The starting design was an antibody Fv modelled against elongation factor P from Maritimibacter sp., lying across several of the target's strands and their neighbouring loops.

Target sequence, possibly one domain of the protein: MRTILIANERYRTTAGSLAAVFALLAPGAALADRIDGAWCAPDGTQRVTIDGPEITLGSGTVVTGQYTRHEFLYTAPEGASDAGTEIYMRQLGEQDVDVYRDTDPPERWHRCQAVVS

Starting design: VH: DVQLQESGPSLVKPSQTLSLTCSVTGDSISRGAWSWIRKFPGNRLEYMGYVEFDGDIYYNPSLKSRISITRDTSKNQYYLDLNSVTTEDTATYYCANGVRIYWGQGTLVTVSA VL: DIVLTQSPATLSVTPGNSVSLSCRASQSVSLLLHWYQQKSHESPRLLIKFATTRASGIPSRFSGSGSGTDFTLSINSVETEDFGMYFCQQLLQDPPTFGGGTKLEIK

Structure prediction before any mutation:
């Protein structure tokens, strides 16, 4: 775990100290792209959402994993069809991540696109 | 099909800065992570640090303020600077990609008066 | 730092026989362990990634097993080209660390 990231919150009006001053600049994903957010499988059948050390699976189940700025490791939870599987995610860029499941070759997942709905 | 190649001087004097270049072909250093690793005489390997696709950097605490890793994405190259070297920094230096799947051939750097 | 202990330090084998090399971690590294081969004057060559997955182009006589703290690299029917050093590396915790190596040599 350790230190996660460098700069973060970029919105107006709420900070308290020097960070508040920086909130005047609208930050983009370009400042620091972290593994947080929604990732979708290439075939569109699976989705996970990372928020710090917590990952929400397609079932809605929340699992705590090992989280760094560009990596995530978790064990598939009880009740999942793949319960006990170790899943390792390694970010390659702003838009893609390699997902390793046990012994399988990695799949390249991408940020979920805005659904038509 | 990714290739990495180290280049730089093979002899450096104590107290100087060791500077190496890793040239990468077959992949962009704007993606993933890119590492420096060294192997001492006697087959001991030490991980030195890495630079991520977004510029994020990690340095092994054992090297602390002596190490600097930088990159030039337009040349697809990344660099190692190790300051204030001593004879104990004599090693073969390797560059490697983030999950250490591809390694360069290595370059022996001797630190000697 | 996570310490990886490889054993034996040296393993002598007649070509055609099978061997197993051990890597033991001081604490769990899950599946985040790689195995490398390094011959004299060459760079490390990735054999097994993530404990059990053979890297592209690696012969099927190489296999990896284990998770957590105990890992094994197996070479079925050793060939003369297999002699050299073998290292394990963990990737779970910074700094990534390496084992001390096992030298595989002809008997």
């Amino acid at each position: 775990m350790r230190t996660i990231l460098i700069a973060n919150e970029r919105y107006r009006t709420t900070a308290g100290s020097l960070a508040a001053v920086f909130a005047l600049l609208a930050p983009g994903a370009a400042l620091a792209d972290r593994i947080d957010g929604a990732w979708c499988a290439p075939d569109g059948t699976q989705r996970v959402t990372i928020d710090g050390p917590e990952i929400t699976l397609g079932s809605g189940t929340v699992v705590t994993g090992q989280y760094t700025r560009h990596e995530f490791l978790y064990t598939a939870p009880e009740g999942a069809s793949d319960a006990g599987t170790e899943i390792y995610m390694r970010q390659l860029g702003e838009q893609d991540v390699d997902v390793y499941r046990d012994t399988d070759p990695p799949e390249r997942w991408h940020r979920c696109q805005a659904v038509v709905s | 099909d990714v290739q990495l190649q180290e280049s730089g001087p093979s002899l450096v004097k104590p107290s100087q800065t060791l500077s190496l270049t890793c040239s990468v072909t077959g992949d962009s250093i704007s993606r993933g992570a890119w590492s420096w690793i060294r192997k001492f005489p006697g087959n001991r390997l030490e991980y030195m640090g890495y630079v991520e696709f977004d510029g994020d950097i990690y340095y092994n605490p054992s090297l602390k303020s002596r190490i600097s890793i930088t990159r030039d994405t337009s040349k697809n190259q990344y660099y190692l600077d190790l300051n204030s070297v001593t004879t104990e920094d004599t090693a073969t230096y390797y560059c490697a990609n983030g999950v250490r799947i591809y390694w360069g051939q290595g370059t022996l750097v001797t630190v000697s008066a | 730092d996570i310490v990886l202990t490889q054993s034996p330090a040296t393993l002598s084998v007649t070509p055609g026989n099978s061997v197993s090399l051990s890597c033991r971690a001081s604490q769990s590294v899950s599946l985040l362990l790689h195995w490398y081969q390094q011959k004299s004057h060459e760079s490390p060559r990735l054999l097994i990634k993530f404990a059990t997955t053979r890297a592209s182009g690696i012969p099927s006589r190489f296999s990896g097993s284990g998770s957590g703290t105990d890992f094994t690299l197996s070479i079925n029917s050793v060939e003369t080209e297999d002699f050299g050093m073998y290292f394990c590396q963990q990737l779970l915790q910074d700094p990534p660390t390496f084992g001390g190596g096992t030298k595989l040599e002809i008997k």

Numbering runs sequentially along each chain; antibody residues are labelled VH or VL, and unlabelled residues belong to the target. VH Phe53 nestled among Asp33, His70 and the stretch from Gln91 to Glu94, while VH Gly32 made a backbone-to-backbone hydrogen bond with Leu92. Salt bridges joined VH Arg31 to Asp96, VH Glu52 to Arg90 and VH Asp54 to Arg69. VL covered a patch around Leu73, Glu86, Tyr88 and Tyr100.

All structures and outcomes were computed rather than measured, by comparing predicted interfaces. Each mutant was built from and judged against the reference, the best design up to that point.

The first mutant combined VH S30D, at a serine that grazed Leu92, with VH F53T, at the ring beside His70. The pair was predicted to be severely damaging. No reliable pose emerged, so the cause is uncertain, though threonine could hardly fill a phenylalanine's space.

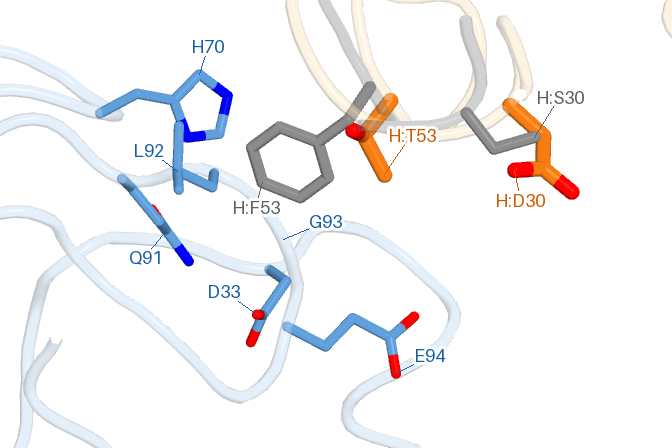
VH F53T and S30D overlaid on the earlier pose near His70 and Gln91 to Glu94, with old side chains gray, new ones orange and target residues blue. These views use one predicted model apiece and draw its polar contacts as dashes; the text goes by what most predictions agree on, which may be fewer bonds.

VL L31F replaced a leucine that rested against Glu86. It was predicted to be advantageous and became the reference. In a shifted pose, the ring reached Leu73 and Tyr88 as well as Glu86, and VL Asp94 met Arg10. A broad aromatic face probably covered these strands better.

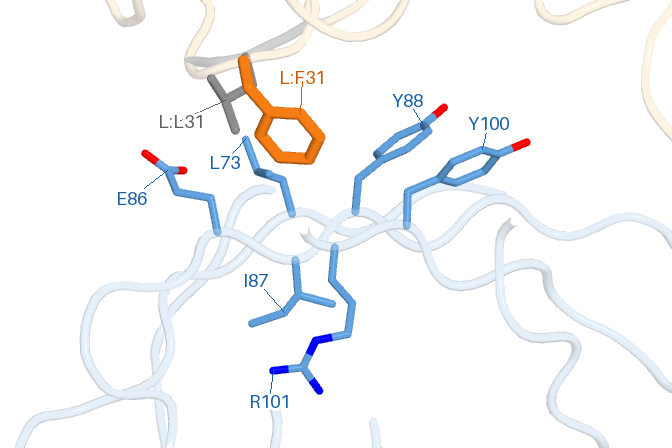
VL L31F near Leu73, Glu86 and Tyr88, with the old binder overlaid on the new pose.

Next came VH R31Y with VL T53F. The arginine paired with Asp96 but lay near the similarly charged Arg108, and the threonine leaned on Asp104. The prediction was advantageous, and both mutations were kept. As the pose adjusted, VH Tyr31 packed against Leu92, Gly93 and Asp96 and hydrogen-bonded to Asp96 and Arg108, while VL Phe53 lay along the loop from Asp102 to Asp104. Relief of repulsion, added packing or both may have helped.

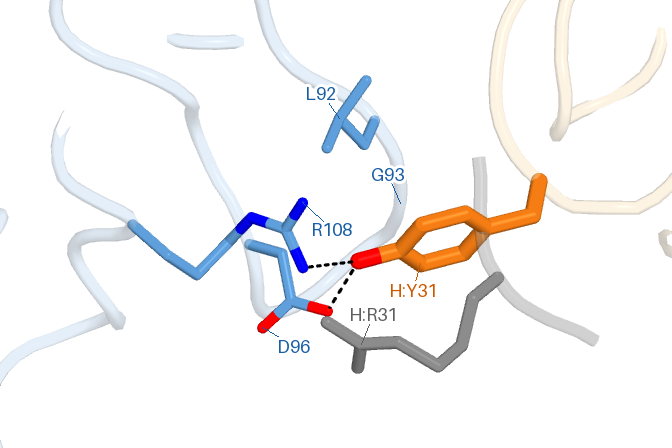
VH R31Y beside Leu92, Gly93, Asp96 and Arg108.

VH D56E lengthened an aspartate touching Arg69 and His70, and VL S30M replaced a serine hydrogen-bonded to Glu86. Together they were predicted to be damaging. The glutamate kept the same neighbours, but the methionine traded the hydrogen bond for packing on Leu73 and Glu86, and VH Val99 lost touch with Leu92. Either loss could have mattered.

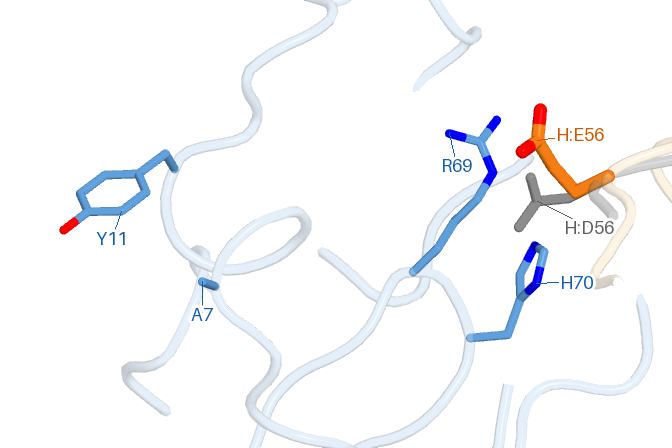
VH D56E near Arg69 and His70.

Two phenylalanines then became histidines: VH F53H, beside His70 and Gln91 to Glu94, and VL F50H, against Tyr88 and Tyr100. The predicted effect was very damaging, and the antibody could not be placed with confidence. Smaller, more polar rings may have suited one or both sites poorly.

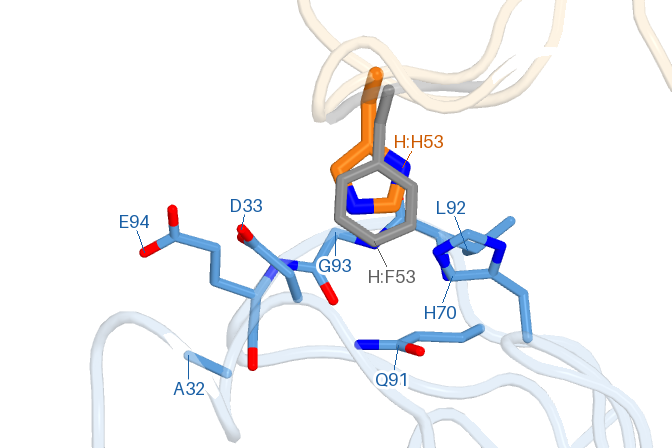
VH F53H overlaid on the earlier pose near Asp33, His70 and Gln91 to Glu94.

VH S30T added a methyl group to a serine with no lasting target contact. It was predicted to be tolerated, with no real change, and was not kept. The threonine also stayed clear of the target, which probably explains the indifference.

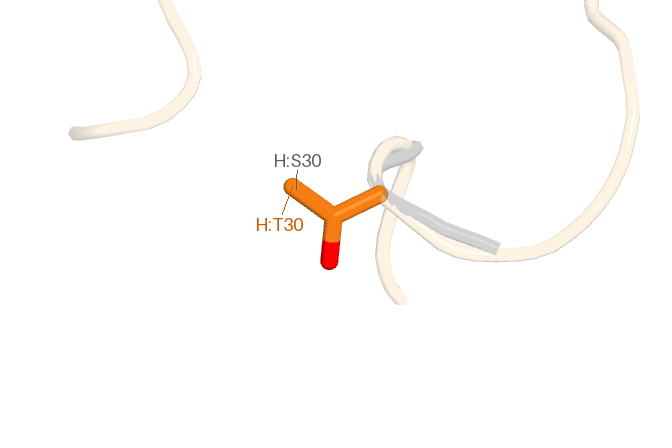
VH S30T, with no target residue close enough to draw.

Another mutant paired VH Y31R, at the tyrosine linking Asp96 and Arg108, with VL F31N, at the ring now lying on Glu86, Tyr88 and Tyr100. This was predicted to be highly damaging. The pose moved, and the arginine regained its salt bridge along with its proximity to Arg108, while the asparagine only brushed Leu73 and Glu86. Repulsion and lost packing plausibly added up.

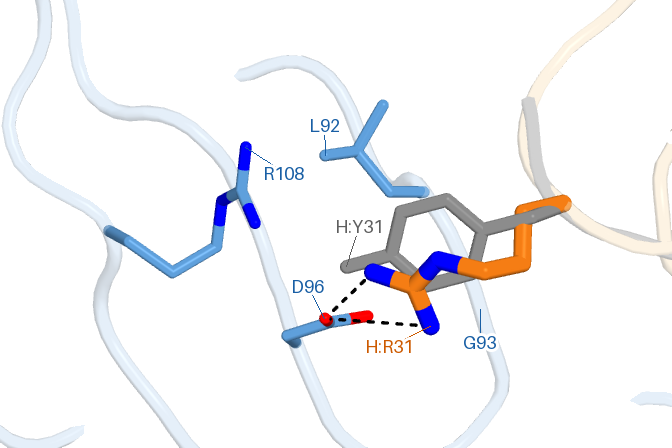
VH Y31R with Leu92, Gly93, Asp96 and Arg108.

VH I101L altered a CDR-H3 residue that had no consistent contact with the target. The swap was predicted to be neutral, so the reference stood. Although the pose shifted, the leucine found no steady partner either.

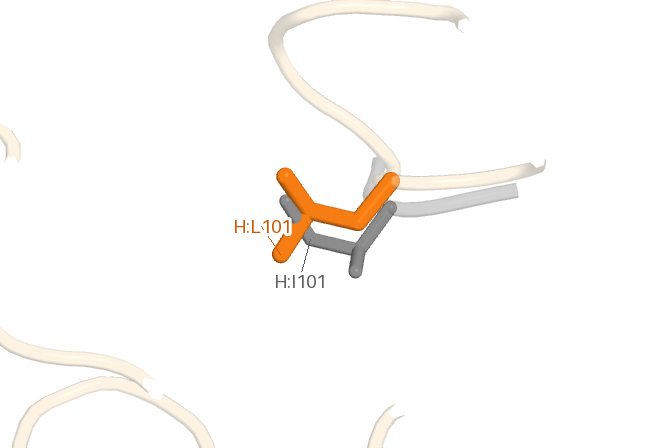
VH I101L, with no target residue within drawing distance.

VH I101L was then combined with VL L91M, at a leucine that skimmed Glu71. Predicted to be advantageous, this pair became the reference. The methionine still only skimmed Glu71 and VH Leu101 remained uninvolved, so the contacts did not explain the gain. The preceding mutant suggests that the methionine was needed, alone or in combination.

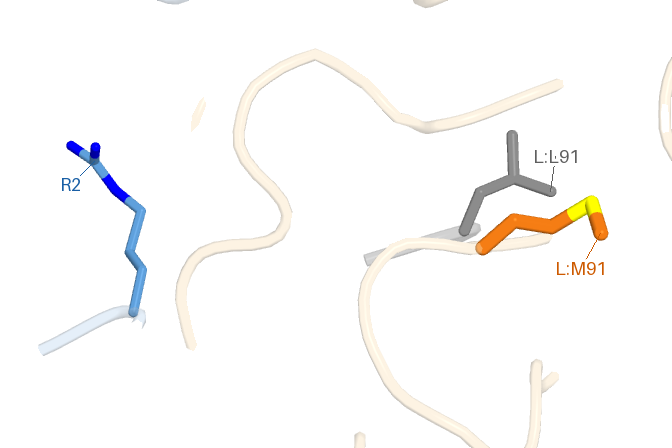
VL L91M near Arg2.

VH Y31S and VH F53Y changed both rings that touched Leu92 and Gly93. The outcome was predicted to be damaging. In the shifted pose, VH Tyr53 kept its packing and added hydrogen bonds to Gln91 and Glu94, but VH Ser31 scarcely reached Leu92. Losing the contacts of VH Tyr31 may have outweighed the new bonds.

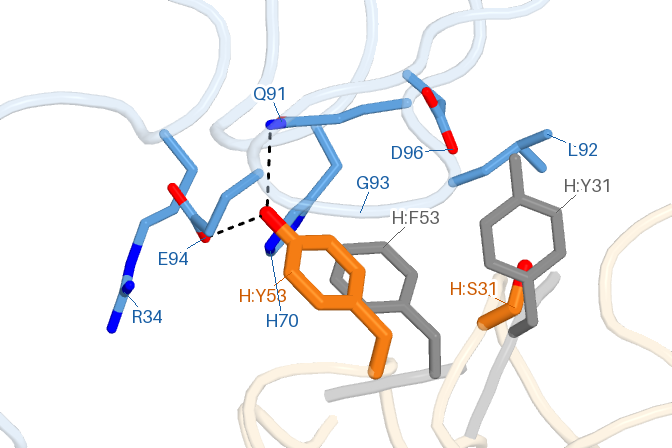
VH F53Y and Y31S around His70, Gln91 to Glu94 and Asp96.

VH Y31F removed the hydroxyl from the tyrosine bonded to Asp96 and Arg108, while VH G32Y enlarged the glycine whose backbone held Leu92. The mutant was predicted to be tolerated, about level with the reference, and was not adopted. The pose shifted, and VH Phe31 kept its packing without the hydrogen bonds. VH Tyr32 preserved the backbone bond and packed against Leu92, and VH Arg100 gained a hydrogen bond to the target's Tyr100. Perhaps the hydroxyl was dispensable, or the new contacts compensated.

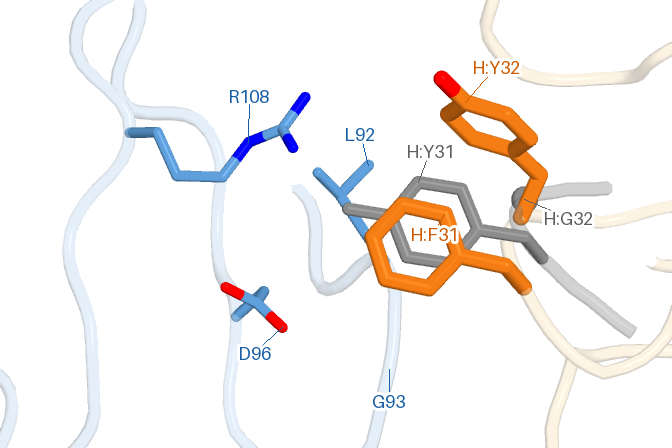
VH Y31F and G32Y near Leu92, Gly93, Asp96 and Arg108.

On its own, VL F31N replaced the ring covering Glu86, Tyr88 and Tyr100. It was predicted to be damaging. The pose changed and the asparagine made only glancing contact with Glu86, suggesting that this patch favored a large nonpolar surface.

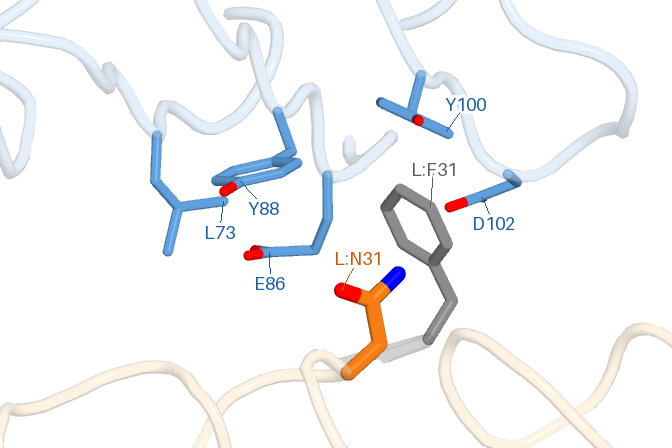
VL F31N facing Leu73, Glu86, Tyr88 and Tyr100.

VH Y31I and VH F53L put branched aliphatic side chains in place of the rings beside Asp96 and His70, respectively. The predicted damage was severe, leaving no trustworthy pose to inspect. Hydrophobicity alone was apparently not enough at one or both positions.

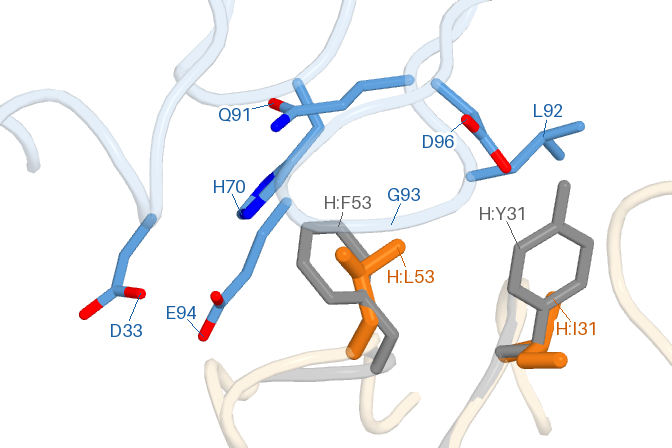
VH F53L and Y31I overlaid on the earlier pose near His70, Gln91 to Glu94 and Asp96.

VH D56R reversed the charge of an aspartate that touched His70 and by now formed a salt bridge with Arg69. The reversal was predicted to be damaging. Both neighbours stayed in contact as the pose moved, and VH Glu52 gained a hydrogen bond to His70, but the salt bridge was gone. A positive charge probably sat poorly beside Arg69.

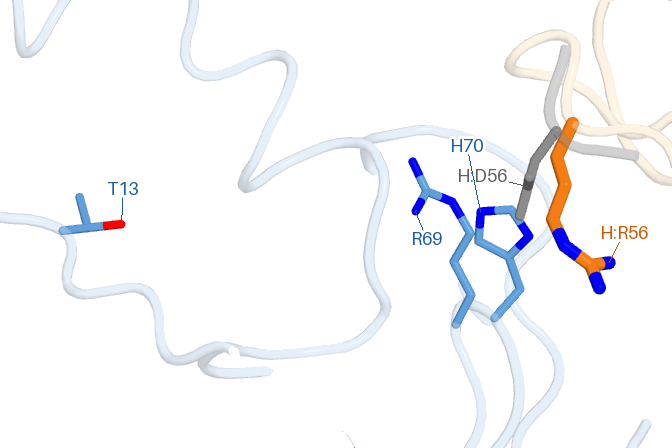
VH D56R near Thr13, Arg69 and His70.

VH Y58E, at a tyrosine with no stable target contact, came with VL S30H, at the serine bonded to Glu86. They were predicted to be tolerated without clear benefit, and neither was kept. The glutamate found no partner, while the histidine hydrogen-bonded to Gln66 and Glu86 and packed against Leu73 and Glu86. Extra contacts did not guarantee a better design.

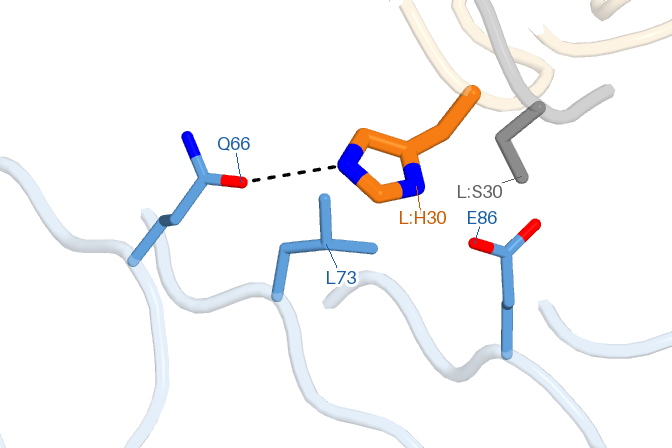
VL S30H with Gln66, Leu73 and Glu86.

VH Y31R again replaced the tyrosine bonded to Asp96 and Arg108, this time alongside VH A33G, at an alanine lightly touching Arg90. The combination was predicted to be strongly damaging. The arginine paired with Asp96 close to Arg108, the glycine remained marginal, and a shift in pose took VH Val99 off Arg90. The arginine was the likelier cause, though glycine may also have loosened the loop.

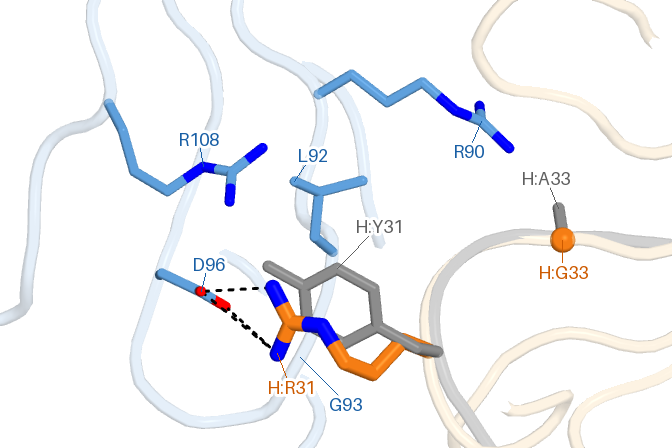
VH Y31R and A33G near Arg90, Leu92, Asp96 and Arg108.

The best design overall carried VH R31Y and I101L with VL L31F, T53F and L91M. It was predicted to be far better than the start, with a confidently modelled interface.

Final design: VH: DVQLQESGPSLVKPSQTLSLTCSVTGDSISYGAWSWIRKFPGNRLEYMGYVEFDGDIYYNPSLKSRISITRDTSKNQYYLDLNSVTTEDTATYYCANGVRLYWGQGTLVTVSA VL: DIVLTQSPATLSVTPGNSVSLSCRASQSVSFLLHWYQQKSHESPRLLIKFATFRASGIPSRFSGSGSGTDFTLSINSVETEDFGMYFCQQMLQDPPTFGGGTKLEIK

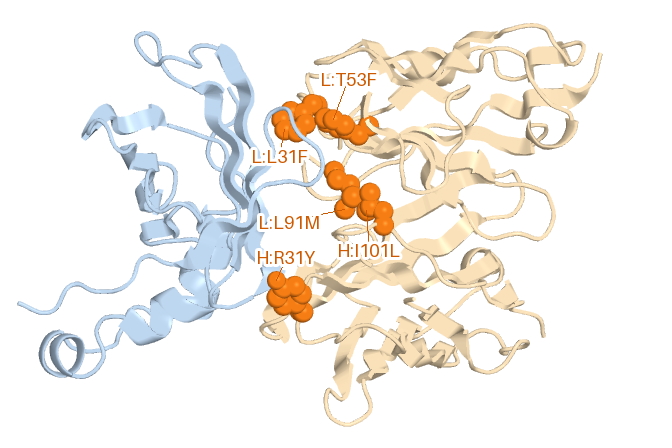
The final complex, with the target pale blue, the binder pale orange and side chains that differ from the start as orange spheres.

Against this target, the predictions favored aromatic rings at VH 31 and VH 53, around Leu92 and Gly93, and at VL 31 and VL 50, over Tyr88 and Tyr100. Tyrosine seemed to suit VH 31 because it could pack while engaging both Asp96 and Arg108. Phenylalanine at VL 53 and methionine at VL 91 were also favored, though each arrived with another mutation. The best model retained acidic side chains at VH 52 and VH 56 facing Arg90 and Arg69, a hydrogen-bond donor at VL 30 for Glu86, and the backbone bond from VH 32 to Leu92.

The predictions argued against arginine at VH 56 and asparagine at VL 31. On the evidence of paired mutations only, they also discouraged arginine or other nonaromatic residues at VH 31, and anything smaller than phenylalanine at VH 53.